# Side-chain substitutions in a minibinder for DNA polymerase III subunit chi

The target was the chi subunit of DNA polymerase III from Alphaproteobacteria, or possibly one domain of it.

Target sequence: MVEFNFYDLGSKPLEKFLSQLLEKILVLKKRAVVIVEDQDQLKYLNQQLWTISTNSFIPHGSKVNGDPKNQPIWLTNIFENPNNSSYLISINVLINEGSKNFEKCFFIFSKRNTLMLKRAKLQKEKCLIEKIKHNFYHQNENGKWITAKDI

Starting minibinder, 91 residues: QMPIAVEIKKSFKKNMQELQGIDLNSEKAKKKMKRIGTKLLPYFKEVGKEIGDKEIDDLLDELEKELNGEINVGKIIMVLAEIFRAIRENQ

Structure prediction before any mutation:
Amino acid sequence: MVEFNFYDLGSKPLEKFLSQLLEKILVLKKRAVVIVEDQDQLKYLNQQLWTISTNSFIPHGSKVNGDPKNQPIWLTNIFENPNNSSYLISINVLINEGSKNFEKCFFIFSKRNTLMLKRAKLQKEKCLIEKIKHNFYHQNENGKWITAKDI
Amino acid sequence: QMPIAVEIKKSFKKNMQELQGIDLNSEKAKKKMKRIGTKLLPYFKEVGKEIGDKEIDDLLDELEKELNGEINVGKIIMVLAEIFRAIRENQ
């Protein structure tokens, strides 16, 4: 049964959050596919993920690199799962179909961005209609991720 | 220990960035990865001796096996990343 987790970044940088999330997923020995909005964001994140963590590394690849079976983290701007991931991470991209094939889905957005907030609400509505378990997270004043009642 | 880890981390990041636009099944990527791993293996063996951790020893054995066989770039990158993590957790 899939679980959908919504993360409101607020003003925090996406790259740092994503790196920390992916590191935790790798420690769990899980595989992830990261769905981004367009090719520019894909290229940007591809580069940033090698350098953002000072103390660890996030093995990842995309279509240019190939060999998805040996990529624990796969970056893509289309909906696909070529590295046989159990975790899906959406960077503010609506997931219309196929989320139930994953163990966990993460929807990353910022309330500060009107378009992102709209997409997050649409994704929540899909979870309600399809009776998908979902949770909401934001950071408190100390920077810790805590649960919230809603988006 | 810290100064050595910093320089090695920087070099690894630079090498991984150089691979990001490359087909990992290509002979170019395989040759580059074999060179990177071959240089890092003796360094990590020295660090592993100082720590004395079984997970690190097992990872080093795996790295050596991968470097002496047919080169799988993605697999070697995963093993190297795990070695970096395991060393950090023991310090």

The site centred on target W50 and T51, in a helix, and the following loop, which carried S53, N55, F57 and P59. Binder helices 1 and 4 covered this patch, while a binder loop hydrogen-bonded to target N65. Helix 4 also reached target N70 and P72 and the charged E23 and K29.

All structures, rankings and effects on binding described here were computed, and none was measured in a laboratory. Each round altered the reference, meaning the best binder so far, and was judged against it.

## Round 1: A81G

A81G, in binder helix 4, ranked far lower and was dropped. The alanine methyl group had rested on target P59, whereas glycine only grazed target F57 and P59. Removing it probably left a gap in the packing, and the flexibility of glycine may also have loosened the helix.

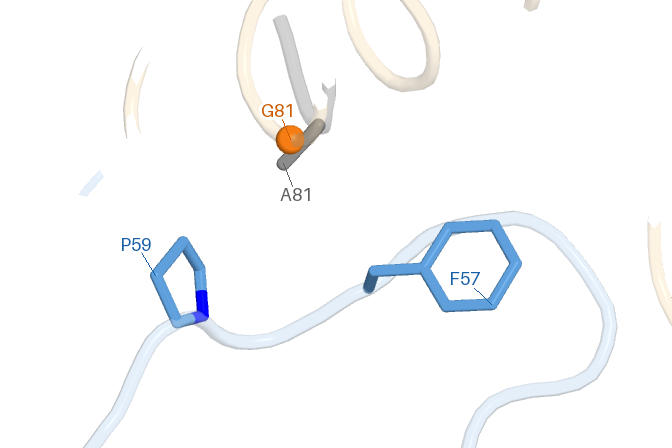
A81G near target F57 and P59, with the old side chain in gray, the new residue in orange and the target's residues in blue. In every panel, a dashed line is a polar contact in that particular model; the text counts only contacts that most of the models share.

## Round 2: R88N

With R88N in helix 4, the design ranked lower, so arginine stayed. R88 had formed a salt bridge with target E23 and lain against target N55. The shorter, neutral asparagine hydrogen-bonded to the N55 backbone instead, which apparently could not make up for arginine's charge and reach.

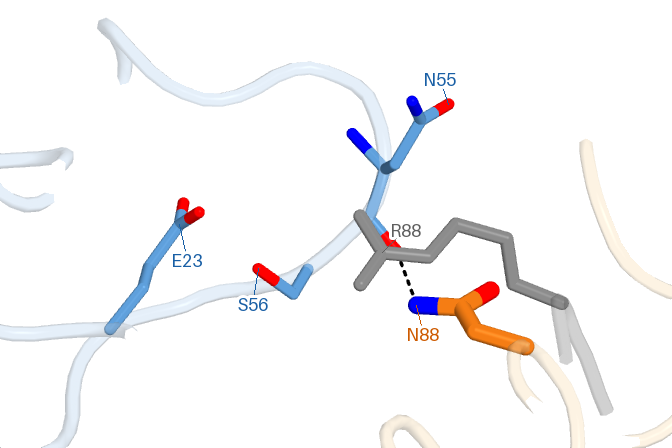
R88N beside target E23, N55 and S56.

## Round 3: K9S and I77L

K9S in helix 1 and I77L in helix 4 together ranked far lower, and neither was kept. Binder position 9 exchanged packing on target F57 for a hydrogen bond to the target T54 backbone. Leucine preserved isoleucine's contact with target W50 and added F57, which binder L80 and A81 now touched too. Extra hydrophobic contact thus did not ensure a better design, though the loss could not be assigned to either substitution alone.

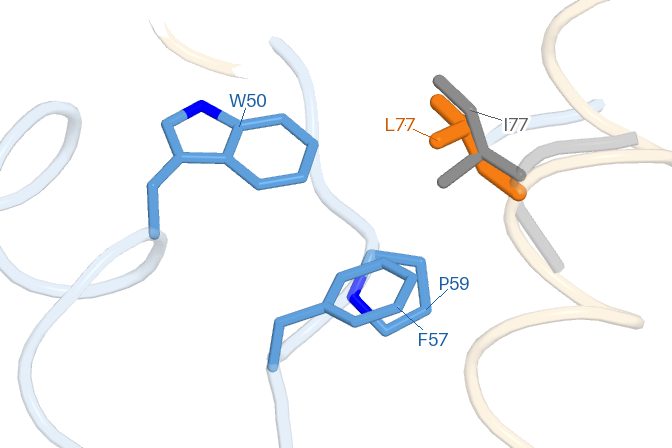
I77L with target W50, F57 and P59.

## Round 4: E82D

The helix 4 substitution E82D ranked about level with the reference, which was retained. Glutamate had made a salt bridge with target K29; aspartate, one carbon shorter, scarcely reached it. This ion pair therefore seemed to contribute little, as often happens when water competes for both charges.

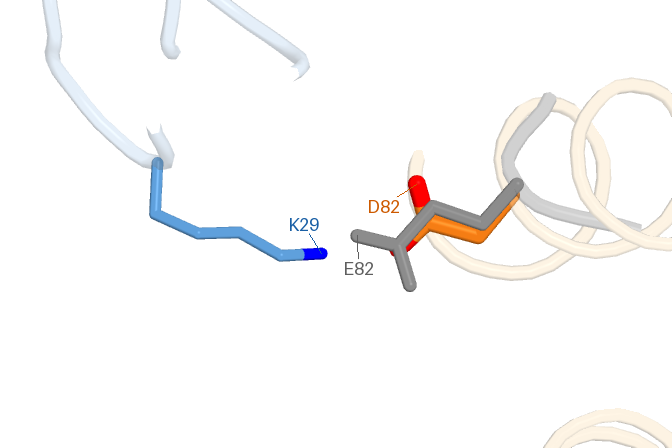
E82D and target K29.

## Round 5: M16L

M16L, in helix 1, ranked lower and was set aside. Like methionine, leucine packed against target W50, and it also touched target F57. Meanwhile, binder K9 lost its contact with F57, and binder R88 its packing on target N55. The branched side chain may have fitted less easily than flexible methionine and shifted the surrounding interface.

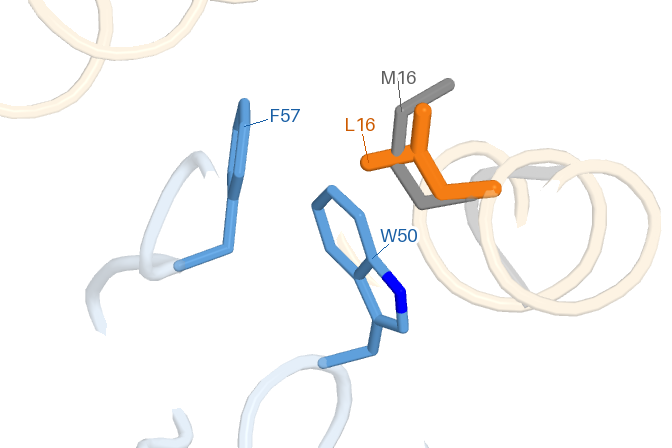
M16L next to target W50 and F57.

## Round 6: F12H and I77W

Combining F12H in helix 1 with I77W in helix 4 gave a design that ranked far lower and was discarded. In the reference, F12 lay against target F57 and I77 against target W50. The variant could not be placed reliably on the target, so its contacts offered no explanation. A more polar ring at 12 or a much bulkier side chain at 77 could plausibly have disturbed this hydrophobic patch.

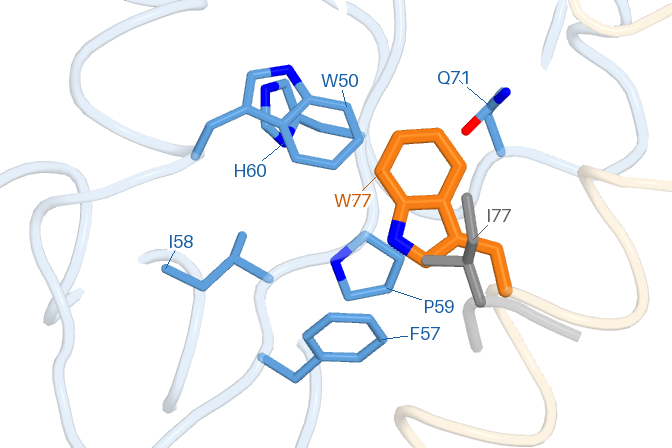
I77W shown with target W50, F57, P59, H60 and Q71.

## Round 7: R88P

R88P ranked far lower, leaving the reference unchanged. The salt bridge to target E23 and the packing on target N55 disappeared, and proline made no lasting contact in their place. Proline also lacks the backbone NH that a helix uses for hydrogen bonding. Strain in helix 4, added to the lost contacts, may explain why it fared worse than asparagine.

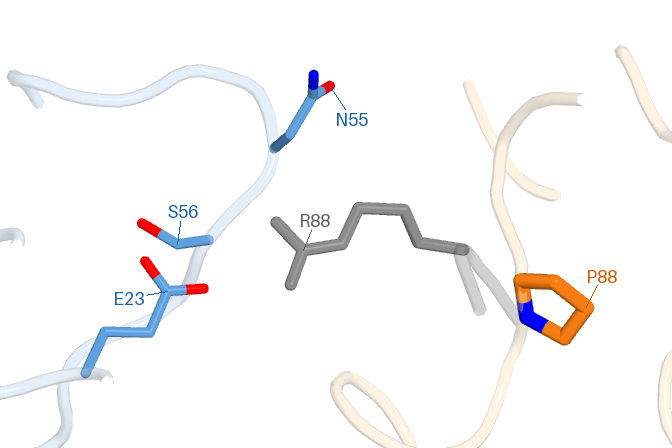
R88P alongside target E23, N55 and S56.

## Round 8: K13M and N25S

The pair K13M, in helix 1, and N25S, in the following loop, ranked far lower and was not kept. Lysine had packed against target T51 and F57 and hydrogen-bonded to the target S53 backbone. Methionine, with no side-chain donor, retained only F57. Binder N25 had merely brushed target N65 and D67, and serine made no consistent contact. The lost lysine interactions looked the likelier cause, although this round did not separate the substitutions.

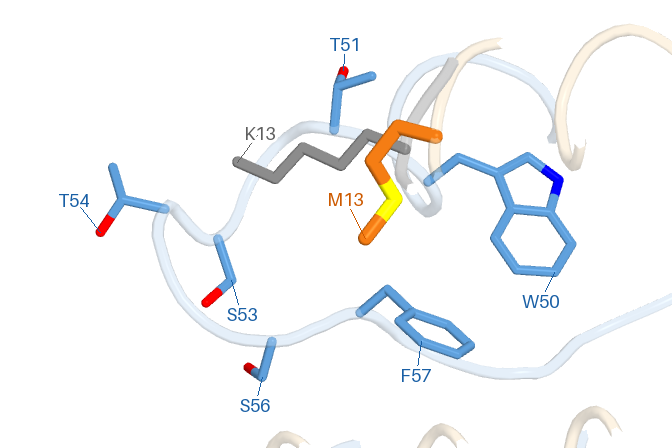
K13M among target W50, T51, S53, T54, S56 and F57.

## Round 9: K9H and M16F

K9H and M16F, both in helix 1, ranked lower together and were dropped. Histidine traded lysine's contact with target F57 for packing along target T54, N55 and S56, with a hydrogen bond to the S56 backbone. Phenylalanine touched target F57 as well as methionine's partner, W50. However, binder F12 and K13 both lost F57, and K13 lost its bond to target S53. The new rings may have gained their contacts at the expense of more useful ones.

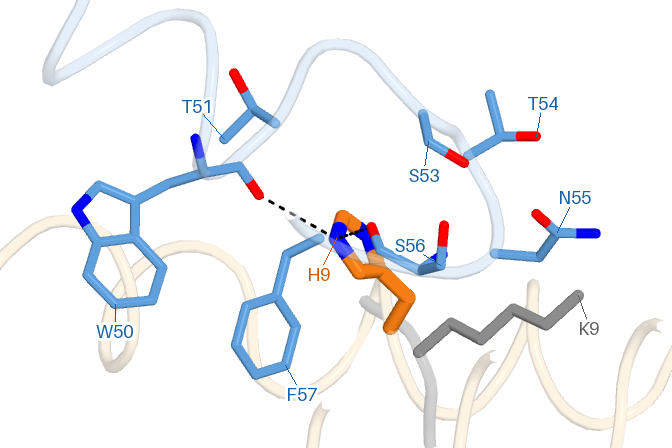
K9H by target W50, T51 and the loop from S53 to F57.

## Round 10: M78V

M78V, in helix 4, ranked higher and became the reference. Methionine had lain against target N70 and P72; valine kept P72 and exchanged N70 for target P59. Binder K13 also gained packing on target T54. A compact hydrophobic side chain probably suited the nonpolar surface of the two proline rings.

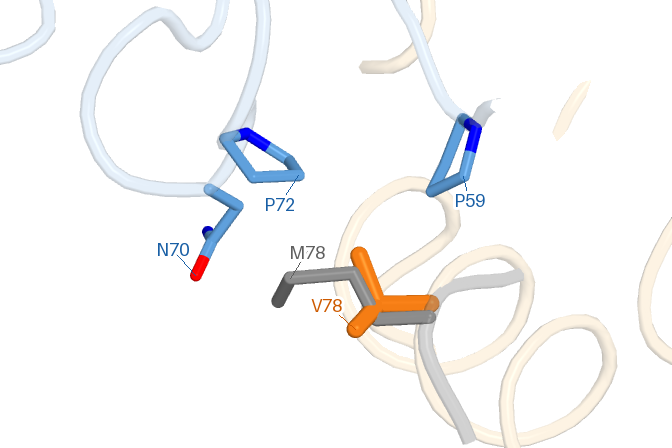
M78V with target P59, N70 and P72.

## Round 11: M16T

Made on the reference carrying V78, M16T ranked far lower and was discarded. Threonine still touched target W50, but binder K9 and K13 lost their packing on target F57, and K13 also came off target T54. Being short and polar, threonine probably covered the tryptophan ring poorly. Taken with the leucine and phenylalanine variants, this suggested that methionine's long, unbranched shape mattered beyond simply reaching W50.

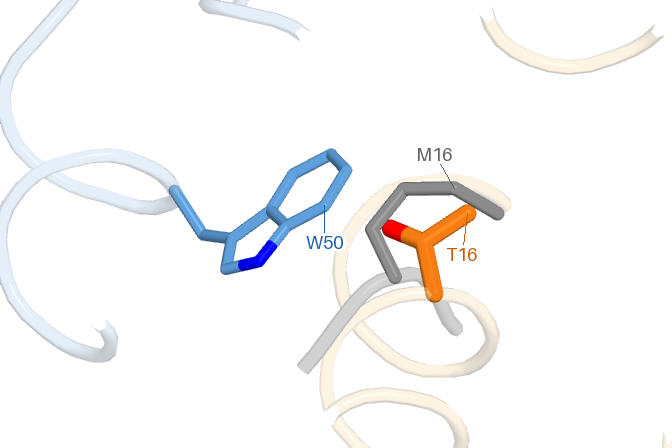
M16T beside target W50.

## Round 12: Q20R and N25Q

Q20R in helix 1, paired with N25Q in the loop, ranked lower, and the reference stood. Glutamine 20 had packed against target N46 and Q47. Arginine exchanged Q47 for target W50, while the backbone hydrogen bond to target N65 survived. At binder position 25, a glancing contact with target D67 became packing. Elsewhere, binder K9 and K13 lost target F57, and binder V78 lost target P59. These shifts may have outweighed the gains, but either substitution could have been responsible.

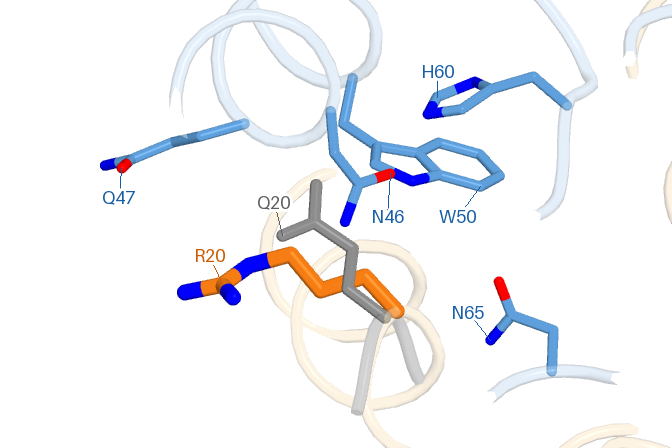
Q20R amid target N46, Q47, W50, H60 and N65.

## Round 13: K13L

On its own, K13L ranked far lower, so lysine remained. In this reference, K13 hydrogen-bonded to the backbone of target W50, S53, T54 and S56 and packed against W50, T54 and F57. Leucine kept only the F57 contact. Lysine's ammonium group can donate to several backbone carbonyls at once, which neither a leucine nor a methionine side chain can do. That difference offered a common explanation for this round and round 8.

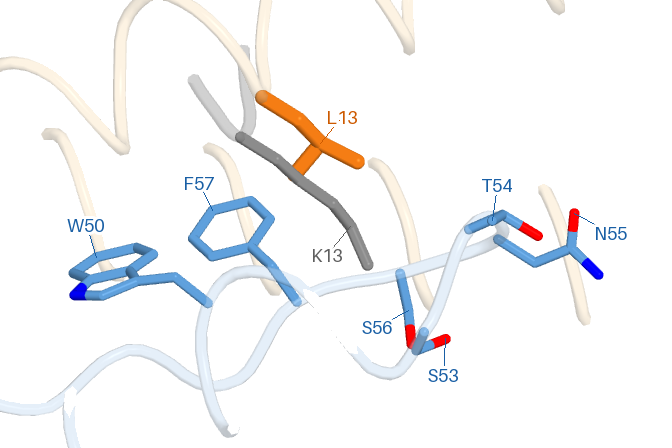
K13L with target W50 and residues S53 through F57.

## Round 14: V47I

V47I, in binder helix 2, left the ranking essentially unchanged and was not adopted. Neither valine nor isoleucine made a persistent contact with the target. Binder E82 regained its salt bridge to target K29 without evident benefit, in keeping with round 4.

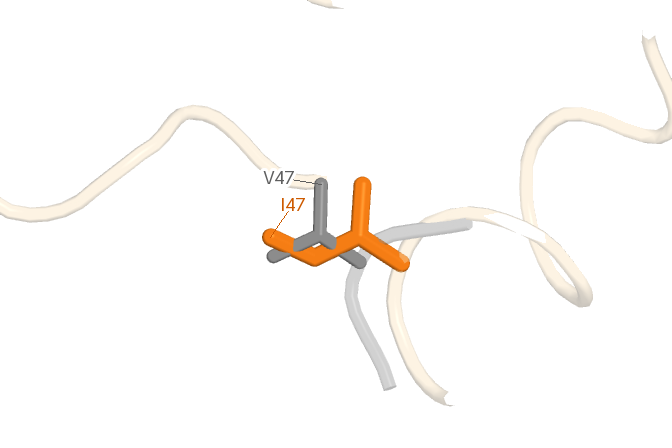
V47I, with no target residue near enough to be drawn.

## Round 15: L24F and G74M

L24F in the loop and G74M in helix 4 together ranked higher, and both were kept. Phenylalanine preserved leucine's packing and backbone-to-backbone hydrogen bond with target N65. Glycine had only skimmed target D67, N70 and Q71, whereas methionine packed against target P59, H60, N70 and Q71. Hydrogen bonds also formed from binder Q20 to the target Q47 backbone and from binder N72 to target D67, while some contacts lapsed, including binder V78 on P59. Filling the space beside glycine seemed the likelier source of the gain, but neither substitution was tested alone.

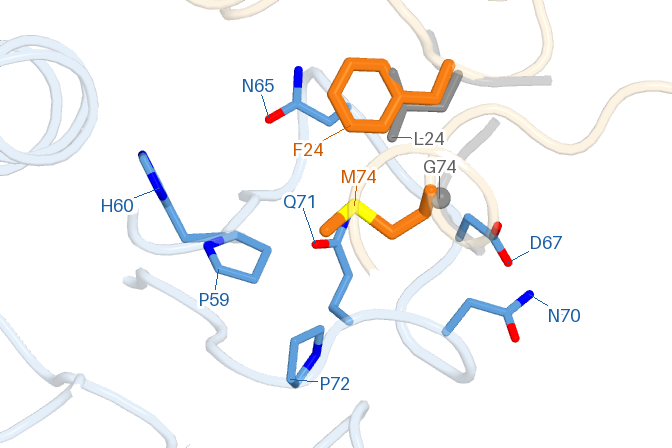
G74M and L24F with target P59, H60, N65, D67, N70, Q71 and P72.

## The final design

The best design carried L24F, G74M and M78V. It ranked far higher than the starting binder, and its interface was predicted with confidence.

Final sequence: QMPIAVEIKKSFKKNMQELQGIDFNSEKAKKKMKRIGTKLLPYFKEVGKEIGDKEIDDLLDELEKELNGEINVMKIIVVLAEIFRAIRENQ

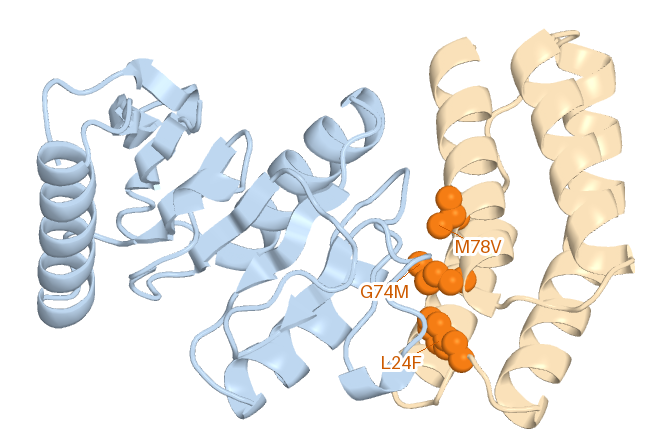
The whole final complex, with the target in pale blue, the binder in pale orange and the side chains changed from the start as orange spheres.

## What this target wants from a binder

The predictions favored a closely fitted hydrophobic centre: binder M16 and I77 on target W50, binder F12 and F84 on target F57, and binder A81 on target P59. Beside it, they preferred compact valine at binder position 78, against target P72. They probably also favored a long, flexible side chain at 74, although methionine there was only tried together with F24.

Among polar contacts, the predictions favored lysine at binder position 13, donating to the target backbone around S53, and arginine at 88, pairing with target E23. The binder backbone at 20, 22 and 24 hydrogen-bonded to target N65 in both the starting and final models. The salt bridge from binder E82 appeared dispensable.

The binder changes to avoid, by these predictions, were hydrophobic replacements for K13, branched replacements for M16, glycine at 81, and asparagine or proline at 88. Substitutions at 9, 12, 20, 25 and 77 ranked lower in pairs, so their individual effects remained uncertain. New contacts with target F57 often appeared in lower-ranked designs and were no sign in themselves of stronger predicted binding.